Replacements in a minibinder against Helicobacter tumor necrosis factor alpha-inducing protein

The target was the tumor necrosis factor alpha-inducing protein of Helicobacter.

Target sequence: MSPQHRVRFFLASSVLGALIWSACASSPEKRVFLQNMPRWMIEDQSMYINRGIDSSHVIDGQVARSEGIARERARFRVAIHIANKIKEFYKQSQNAHQKPYDDAIFTQITQAIAASLDQEIQLGEYINPNNQEVFMLVRVDGYQPARLERLLFNIKALDVATVRLILAKVQAIFKAALSYDEVEIPKSM

Starting binder sequence: MTKEEIEEKLLKKYDKLEKEMSKLTDKMDKILEETGSVTAAYIEADQHYEKLKAQQKVIRKILGL

Co-folded model of the target and the binder:
């Protein structure tokens, strides 16, 4: 084979390779998009119980409105994370409780926690260019213990002993979260 | 079915999940705007959203993304 024959064959292979790449990568823009998302959008943040990620769509170019909604929803996400931890704790202590755990109890505990959260810090923002969805990453560094106590005592299904255990659990959750935040631990994306 | 055909089906499923999640996001935004609270309806929508998000996570893992 002559050198010119190898060059012509190589150019044909490059064109065929480009066609195969396009045909085989039926959504190349989608793969690049998914690969370029911030790591906090795709990584499991469950180790950070006091962090929440949530979103809102930009409507009529109102980015600031959507940023505000997304930040508030991300704060609700933290309340849901804590309520899920309380649910696990409650189920492990079922014999000590008067009523079985149900969705109404979960909802009421989540509402009580959400209303008592404090010291929200925005850690990140990502805007999906394909649908104009604003994602917010927040960290909640505190809560109002007296308010949480009052709200939990209003939940009819919870007896005094259960409320006291939940209050202690929430305190422990935030104490642990603040403890590791005080140590600078490198986190890569 | 080829590897490429499987990947295309998974990406289409990912987009379908994203559209369903987007509708749930709009529902939750409306509830927040109207009530300012984490209502039972909000939590129900969020639980559905999280199930779809978990499916997207599995798809990303299969695709190496």
């Amino acid at each position: 084979m002559s050198p010119q024959h190898r060059v012509r064959f190589f150019l044909a292979s490059s064109v065929l390779g480009a066609l195969i790449w396009s045909a085989c990568a039926s959504s190349p823009e989608k793969r690049v998009f998914l690969q370029n998302m911030p790591r906090w959008m795709i990584e499991d943040q469950s180790m950070y119980i006091n962090r929440g990620i949530d979103s809102s769509h930009v409507i009529d170019g109102q980015v600031a409105r959507s940023e505000g909604i997304a930040r508030e929803r991300a704060r609700f996400r933290v309340a849901i994370h804590i309520a899920n931890k309380i649910k696990e704790f409650y189920k492990q202590s079922q014999n000590a409780h008067q009523k079985p755990y149900d969705d109404a109890i979960f909802t009421q505990i989540t509402q009580a926690i959400a209303a008592s959260l404090d010291q929200e810090i925005q850690l990140g923002e990502y805007i999906n260019p394909n649908n104009q969805e604003v994602f917010m990453l927040v960290r909640v560094d505190g809560y109002q213990p007296a308010r949480l106590e009052r709200l939990l005592f209003n939940i009819k299904a919870l007896d005094v002993a259960t409320v006291r255990l939940i209050l202690a659990k929430v305190q422990a959750i935030f104490k642990a979260a603040l403890s590791y935040d005080e140590v600078e631990i490198p986190k890569s994306m | 079915m080829t590897k490429e055909e499987i990947e295309e089906k998974l990406l289409k499923k990912y987009d379908k999940l994203e559209k369903e999640m987007s509708k749930l996001t709009d529902k939750m935004d409306k509830i927040l705007e109207e009530t300012g609270s984490v209502t039972a309806a909000y939590i129900e929508a969020d639980q559905h959203y999280e199930k779809l998000k978990a499916q997207q996570k599995v798809i990303r893992k299969i695709l190496g993304l």

All structures and changes in binding described here were predicted, and none was measured.

Candidate 1 carried p.Glu33Asp and p.Leu63Phe. Glu33, on the binder's first helix, had formed a salt bridge with target Arg65 and rested against Ile69; Leu63, on the second helix, had a backbone hydrogen bond with target Arg31. Predicted binding was far weaker than for the parent sequence, here the starting design. Asp33 kept the salt bridge but lost Ile69, probably because it was shorter, while Phe63 lay against Arg31 without the hydrogen bond. Binder Glu18, Leu32 and Val38 also lost contacts. Neither replacement was kept.

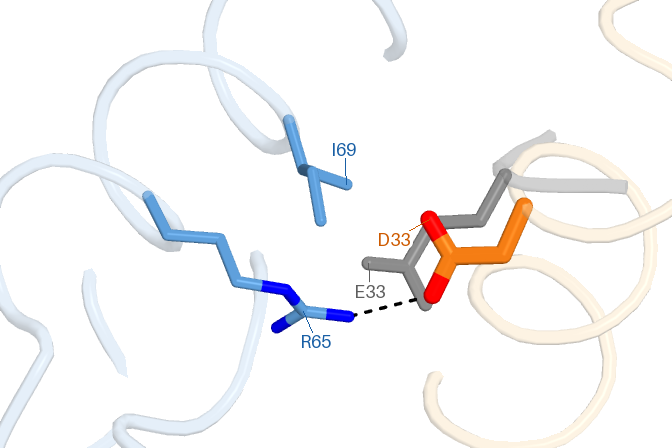
The p.Glu33Asp site, with the old side chain gray, the new one orange, and target Arg65 and Ile69 blue. Dashes in these pictures mark polar contacts in a single prediction; the text counts only contacts that most of the models share.

Candidate 2 paired p.Asp29Met with p.Leu63Tyr. Binder Asp29 had hydrogen-bonded to target Ser56, touched Ile69 and formed a salt bridge with Arg73, while Leu63 had its backbone bond with target Arg31. The candidate scored far below the parent sequence. No reliable binding arrangement emerged. Methionine could not reproduce aspartate's charge pairing, a plausible cost, though the tyrosine may also have contributed.

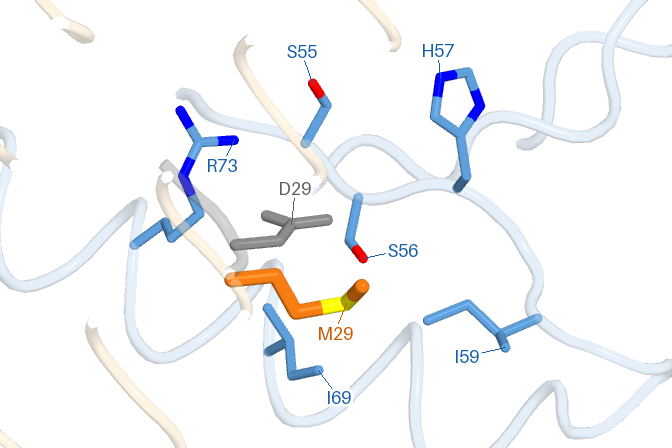
The p.Asp29Met replacement beside target Ser56, Ile69 and Arg73.

Candidate 3 combined p.Glu18His, p.Thr25His and p.Leu32Trp along the first helix. Glu18 had paired with target Lys30 and hydrogen-bonded to Asn128, Thr25 had touched target His57, and Leu32 had lain against target Glu72, Arg73 and Phe76. This design was predicted to bind far more weakly. Its placement on the target was uncertain, so crowding by the three new rings was only a possible explanation.

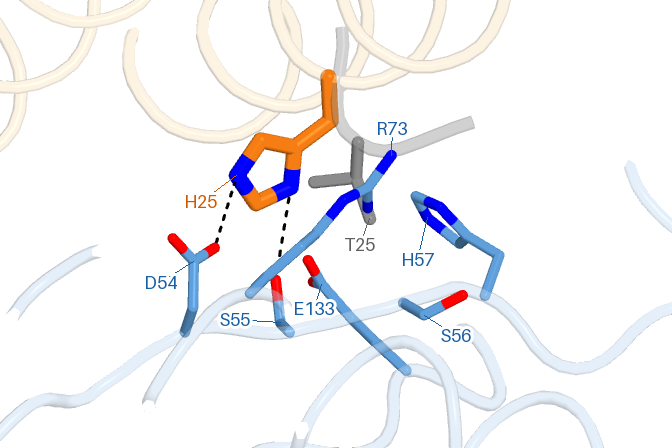
Target Ser55, Ser56, His57 and Glu133 around p.Thr25His.

Candidate 4 introduced p.Ile43Leu and p.Lys57Ile in the second helix and p.Leu65Gly at the tail. Ile43 had touched target Phe106, Thr107 and Thr110, Lys57 had paired with target Asp44, and Leu65 had covered target Arg31, Leu34 and Gln35. It underperformed the parent sequence in silico. Leu43 retained its neighbors and added target Ile80, but Ile57 and Gly65 merely grazed target Ile42. Losing a salt bridge and the tail's packing probably outweighed any gain.

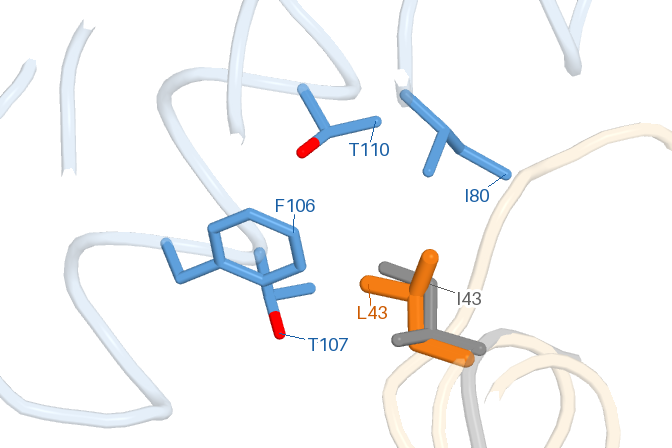
The p.Ile43Leu replacement among target Ile80, Phe106, Thr107 and Thr110.

In candidate 5, the replacements were p.Tyr14Gln and p.Asp46Glu. Binder Tyr14 had rested on target Lys30 and Leu34, and Asp46 had formed a salt bridge with target Arg77 near the similarly negative target Asp54. Predicted binding was much weaker, and the model gave no dependable complex. Glutamine may have offered too little nonpolar surface in place of the ring, but its effect could not be separated from that of the longer acid.

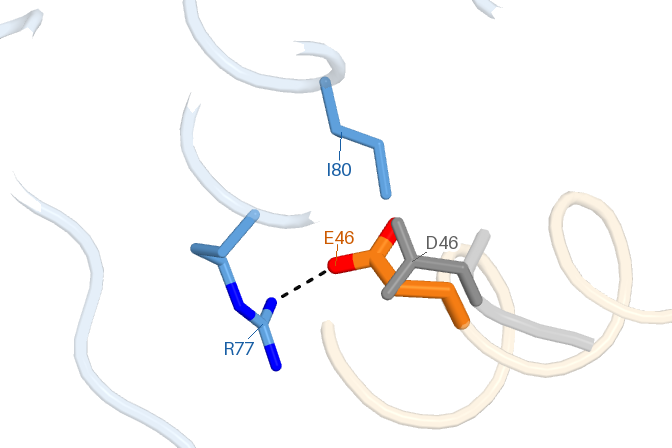
The p.Asp46Glu replacement with target Arg77 and Ile80.

Candidate 6 carried p.Glu18Arg and p.Leu65Ala. Glu18 had engaged target Lys30 and Asn128, and Leu65 target Arg31, Leu34 and Gln35. It scored far below the parent sequence. The binder shifted, with Arg18 pairing with target Glu133 and leaning on Phe135, while Ala65 only brushed target Leu34 and Ile42. Binder Leu63 also lost its backbone bond. The new contacts apparently did not make up for those given up.

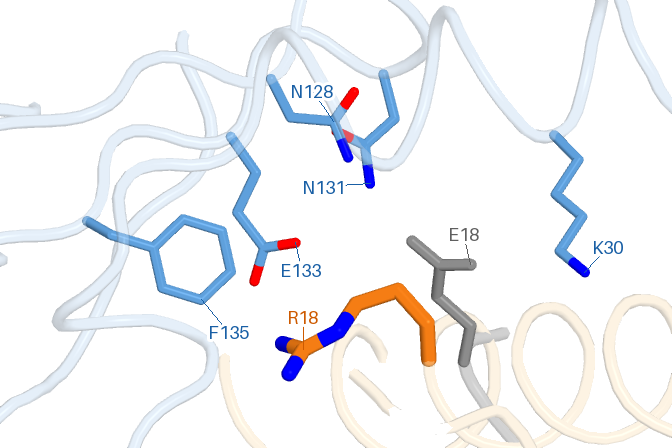
The p.Glu18Arg replacement amid target Lys30, Asn128, Glu133 and Phe135.

Candidate 7 joined p.Tyr14Phe to p.Asp46Pro, changing the ring that lay on target Lys30 and Leu34 and the acid that paired with target Arg77. It was predicted to bind much more weakly, and no trustworthy docking resulted. Proline seemed the likelier cause, since it removed the charge and tends to disrupt helices, whereas phenylalanine lacked only a hydroxyl.

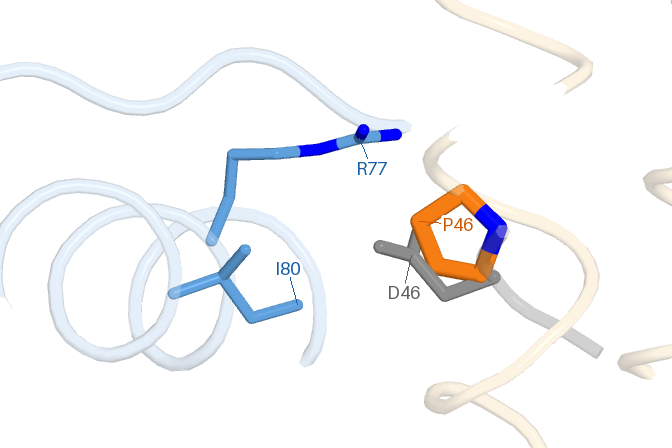
Target Arg77 and Ile80 beside p.Asp46Pro.

Candidate 8 contained p.Leu11Trp, p.Met28Gln and p.Tyr42Arg. Leu11 had touched target Ser27 and Met28 target Arg73, while Tyr42 had hydrogen-bonded to that arginine and packed against it and target Phe76. The design underperformed by a wide margin in silico. Its contacts could not be assigned reliably, although an arginine facing target Arg73 might have brought charge repulsion.

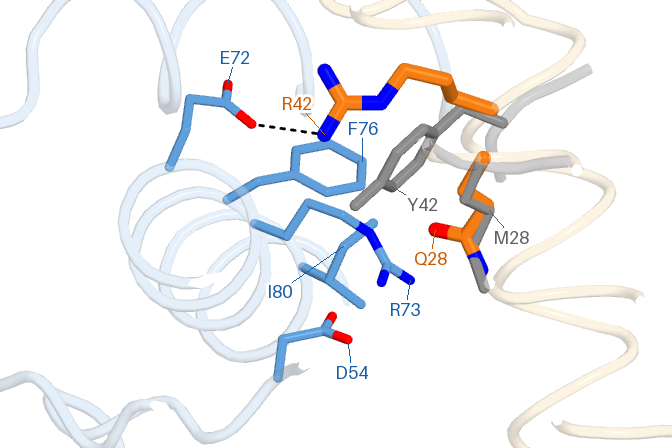
The p.Tyr42Arg and p.Met28Gln replacements with target Asp54, Arg73 and Phe76.

Candidate 9 brought together p.Glu18Lys, p.Ile43Leu and p.Arg60Phe. Glu18 had bonded with target Lys30 and Asn128, Ile43 had sat on the patch around target Phe106, and Arg60 had lain along target Ile42. Predicted binding was weaker. Leu43 again reached target Ile80, but Lys18 scarcely met target Asn131 and Phe60 found no lasting partner. The contacts surrendered at positions 18 and 60 were the likely cost.

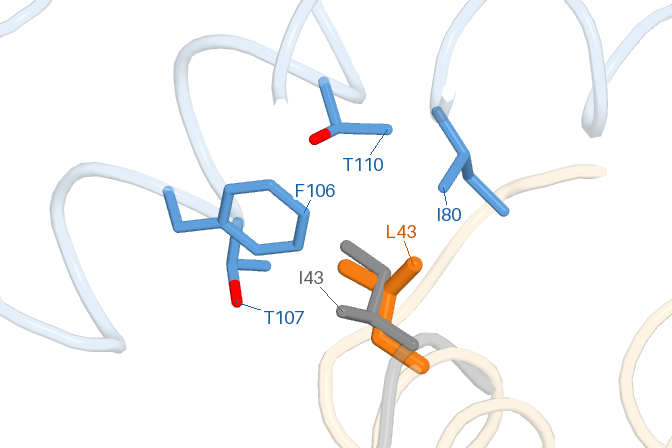
Target Ile80, Phe106, Thr107 and Thr110 around p.Ile43Leu.

Candidate 10 changed three binder acids through p.Asp26His, p.Asp46Glu and p.Glu50Gln. Asp26 had hydrogen-bonded to target His57, and the other two had formed salt bridges with target Arg77. It scored far below the parent sequence. Glu46 kept its bridge and gained packing against target Arg77 and Ile80, but stayed near target Asp54. His26 and Gln50 simply rested against the old partners, suggesting that contact alone was a poor substitute for the polar bonds.

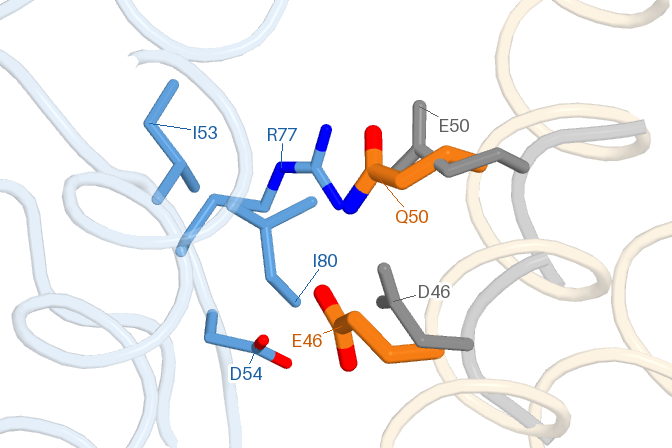
The p.Asp46Glu and p.Glu50Gln replacements near target Ile53, Asp54, Arg77 and Ile80.

Candidate 11 carried p.Glu8Asn, p.Leu11Asp and p.Leu32Gln. Glu8 had no regular partner, Leu11 had touched target Ser27, and Leu32 had contacted target Glu72, Arg73 and Phe76. Predicted binding was far weaker. The binder had no well-defined position on the target, perhaps because making both leucines polar removed useful hydrophobic surface from the first helix.

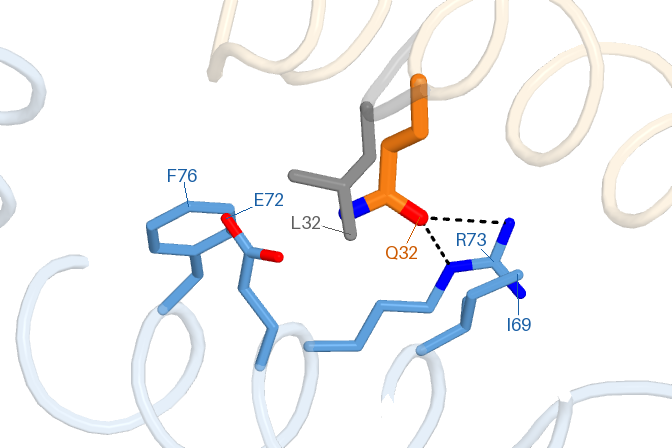
The p.Leu32Gln replacement with target Ile69, Glu72, Arg73 and Phe76.

Candidate 12 combined p.Glu18Gln and p.Asp46Thr, at acids that had paired with target Lys30 and Arg77, respectively. It was predicted to bind far more weakly than the parent sequence. No convincing complex was obtained. Neutralizing one salt-bridging residue on each helix may have been responsible, though the share of each remained unknown.

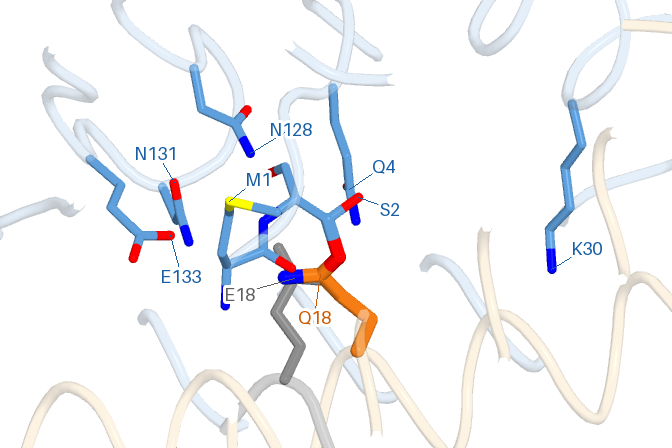
Target Lys30, Asn128, Asn131 and Glu133 around p.Glu18Gln.

Candidate 13 introduced p.Met28Glu and p.Leu32Met. Both original residues had leaned on target Arg73, and Leu32 also on target Glu72 and Phe76. The pair greatly underperformed in silico. Glu28 gained a salt bridge with Arg73 but sat close to target Asp54. Met32 retained only Phe76, with which binder Tyr42 lost contact. Repulsion between the acids and thinner packing were both plausible causes.

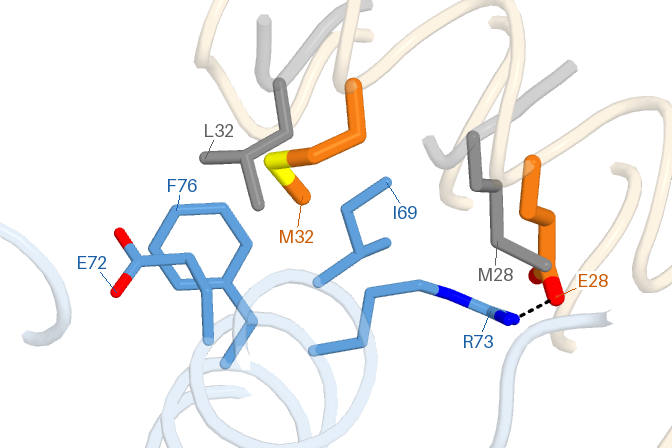
The p.Leu32Met and p.Met28Glu replacements beside target Ile69, Glu72, Arg73 and Phe76.

Candidate 14 contained p.Asp15Glu, p.Asp46Glu and p.Gln47Met. Asp15 had paired with target Lys30 and Asp46 with target Arg77, while Gln47 had no consistent contact. It scored far below the parent sequence, which was still the starting design. Both salt bridges survived, and Met47 remained unengaged. Binder Thr25 gained contacts as Leu32, Glu33 and Val38 lost some, a mixed picture that did not explain so large a drop.

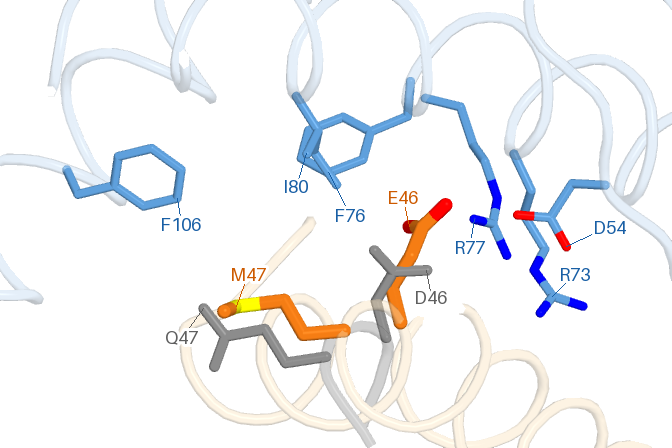
The p.Asp46Glu and p.Gln47Met replacements with target Asp54, Arg77, Ile80 and Phe106.

Candidate 15 carried p.Met28Lys, p.Tyr42Leu and p.Ala45Ser. Met28 had touched target Arg73, Tyr42 had engaged target Arg73 and Phe76, and Ala45 had lacked a stable partner. Predicted binding was stronger, and this became the parent sequence. The binder shifted, and Lys28 formed a salt bridge with target Asp54 and a backbone hydrogen bond with Arg73, despite lying near the positive charges of target Arg73 and Arg77. Leu42 packed against both arginines and Phe76, with a backbone bond to Arg77, which Ser45 only grazed. Binder Thr25 gained hydrogen bonds to target Ser55 and Glu133, while binder Glu18 lost its salt bridge and Leu32 some packing. Pairing with Asp54 may have helped, consistent with the outcomes for glutamine and glutamate at position 28, but no replacement was tested alone.

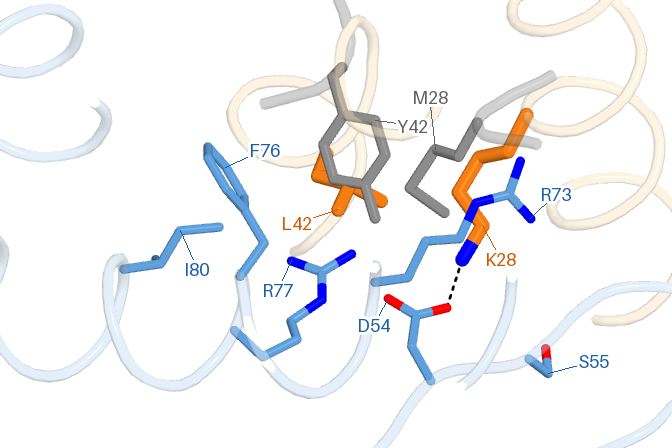
The p.Tyr42Leu and p.Met28Lys replacements among target Asp54, Arg73, Phe76 and Arg77.

Candidate 16 added p.Ile6Lys and p.His48Phe to that parent sequence. Neither original residue had made a persistent target contact. The design was predicted to bind more tightly, and both replacements were kept. The binder moved again, and Phe48 settled against target Asp54 and Phe135, while Lys6 had no steady partner. Binder Met21 also reached Phe135, Val38 met target Phe76, and Leu42 reached target Phe106. Binder Lys28 was no longer near target Arg77, though hydrogen bonds from binder Ser22 to target Asn131 and from binder Asp29 to target Ser56 disappeared. Added hydrophobic packing was a likely reason for the gain, but a contribution from Lys6 could not be excluded.

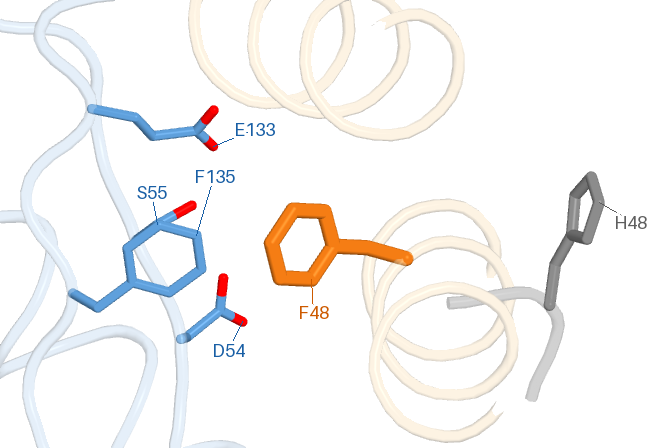
The p.His48Phe replacement with target Asp54, Ser55, Glu133 and Phe135, the previous binder superimposed on the new pose.

Candidate 16 was the best design overall, with predicted binding far stronger than at the start. It carried p.Ile6Lys, p.Met28Lys, p.Tyr42Leu, p.Ala45Ser and p.His48Phe.

Final binder sequence: MTKEEKEEKLLKKYDKLEKEMSKLTDKKDKILEETGSVTAALIESDQFYEKLKAQQKVIRKILGL

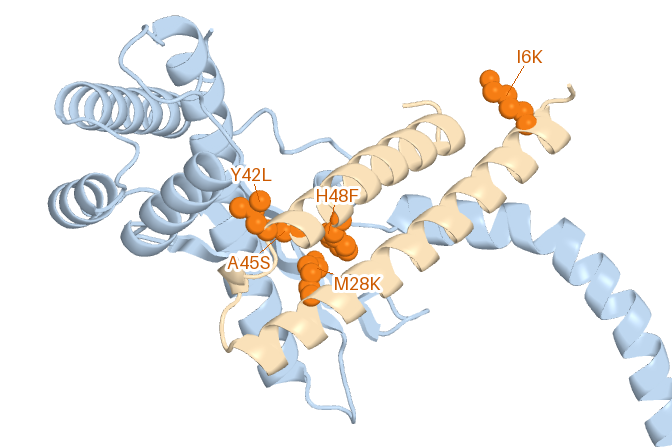
The whole final complex, with the target pale blue, the binder pale orange and side chains differing from the start as orange spheres.

The predictions favored a binder that matched the target's closely spaced, opposite charges: lysine at 28 for target Asp54, and aspartates at 29 and 46 for target Arg73 and Arg77. Small polar residues supplied nearby hydrogen bonds, from Thr25 to target Ser55 and Glu133, Ser22 and Asp26 to target His57, and Ser45 to target Arg77. Nonpolar side chains were favored around this center, with Met21 and Phe48 on target Phe135, Leu32 on target Ile69, and Val38 and Leu42 on target Phe76. Farther along, binder Tyr14, Ile59, Ile62 and Leu63 covered target Leu34, while Glu7 and Asp15 paired with target Arg31 and Lys30.

The predictions disfavored candidates that replaced binder Leu11, Tyr14, Glu18, Leu32 or Asp46, put an acid at 28, arginine at 42 or an aromatic ring at 63, or shortened Leu65. Since every replacement came with others, these preferences described combinations more firmly than single positions.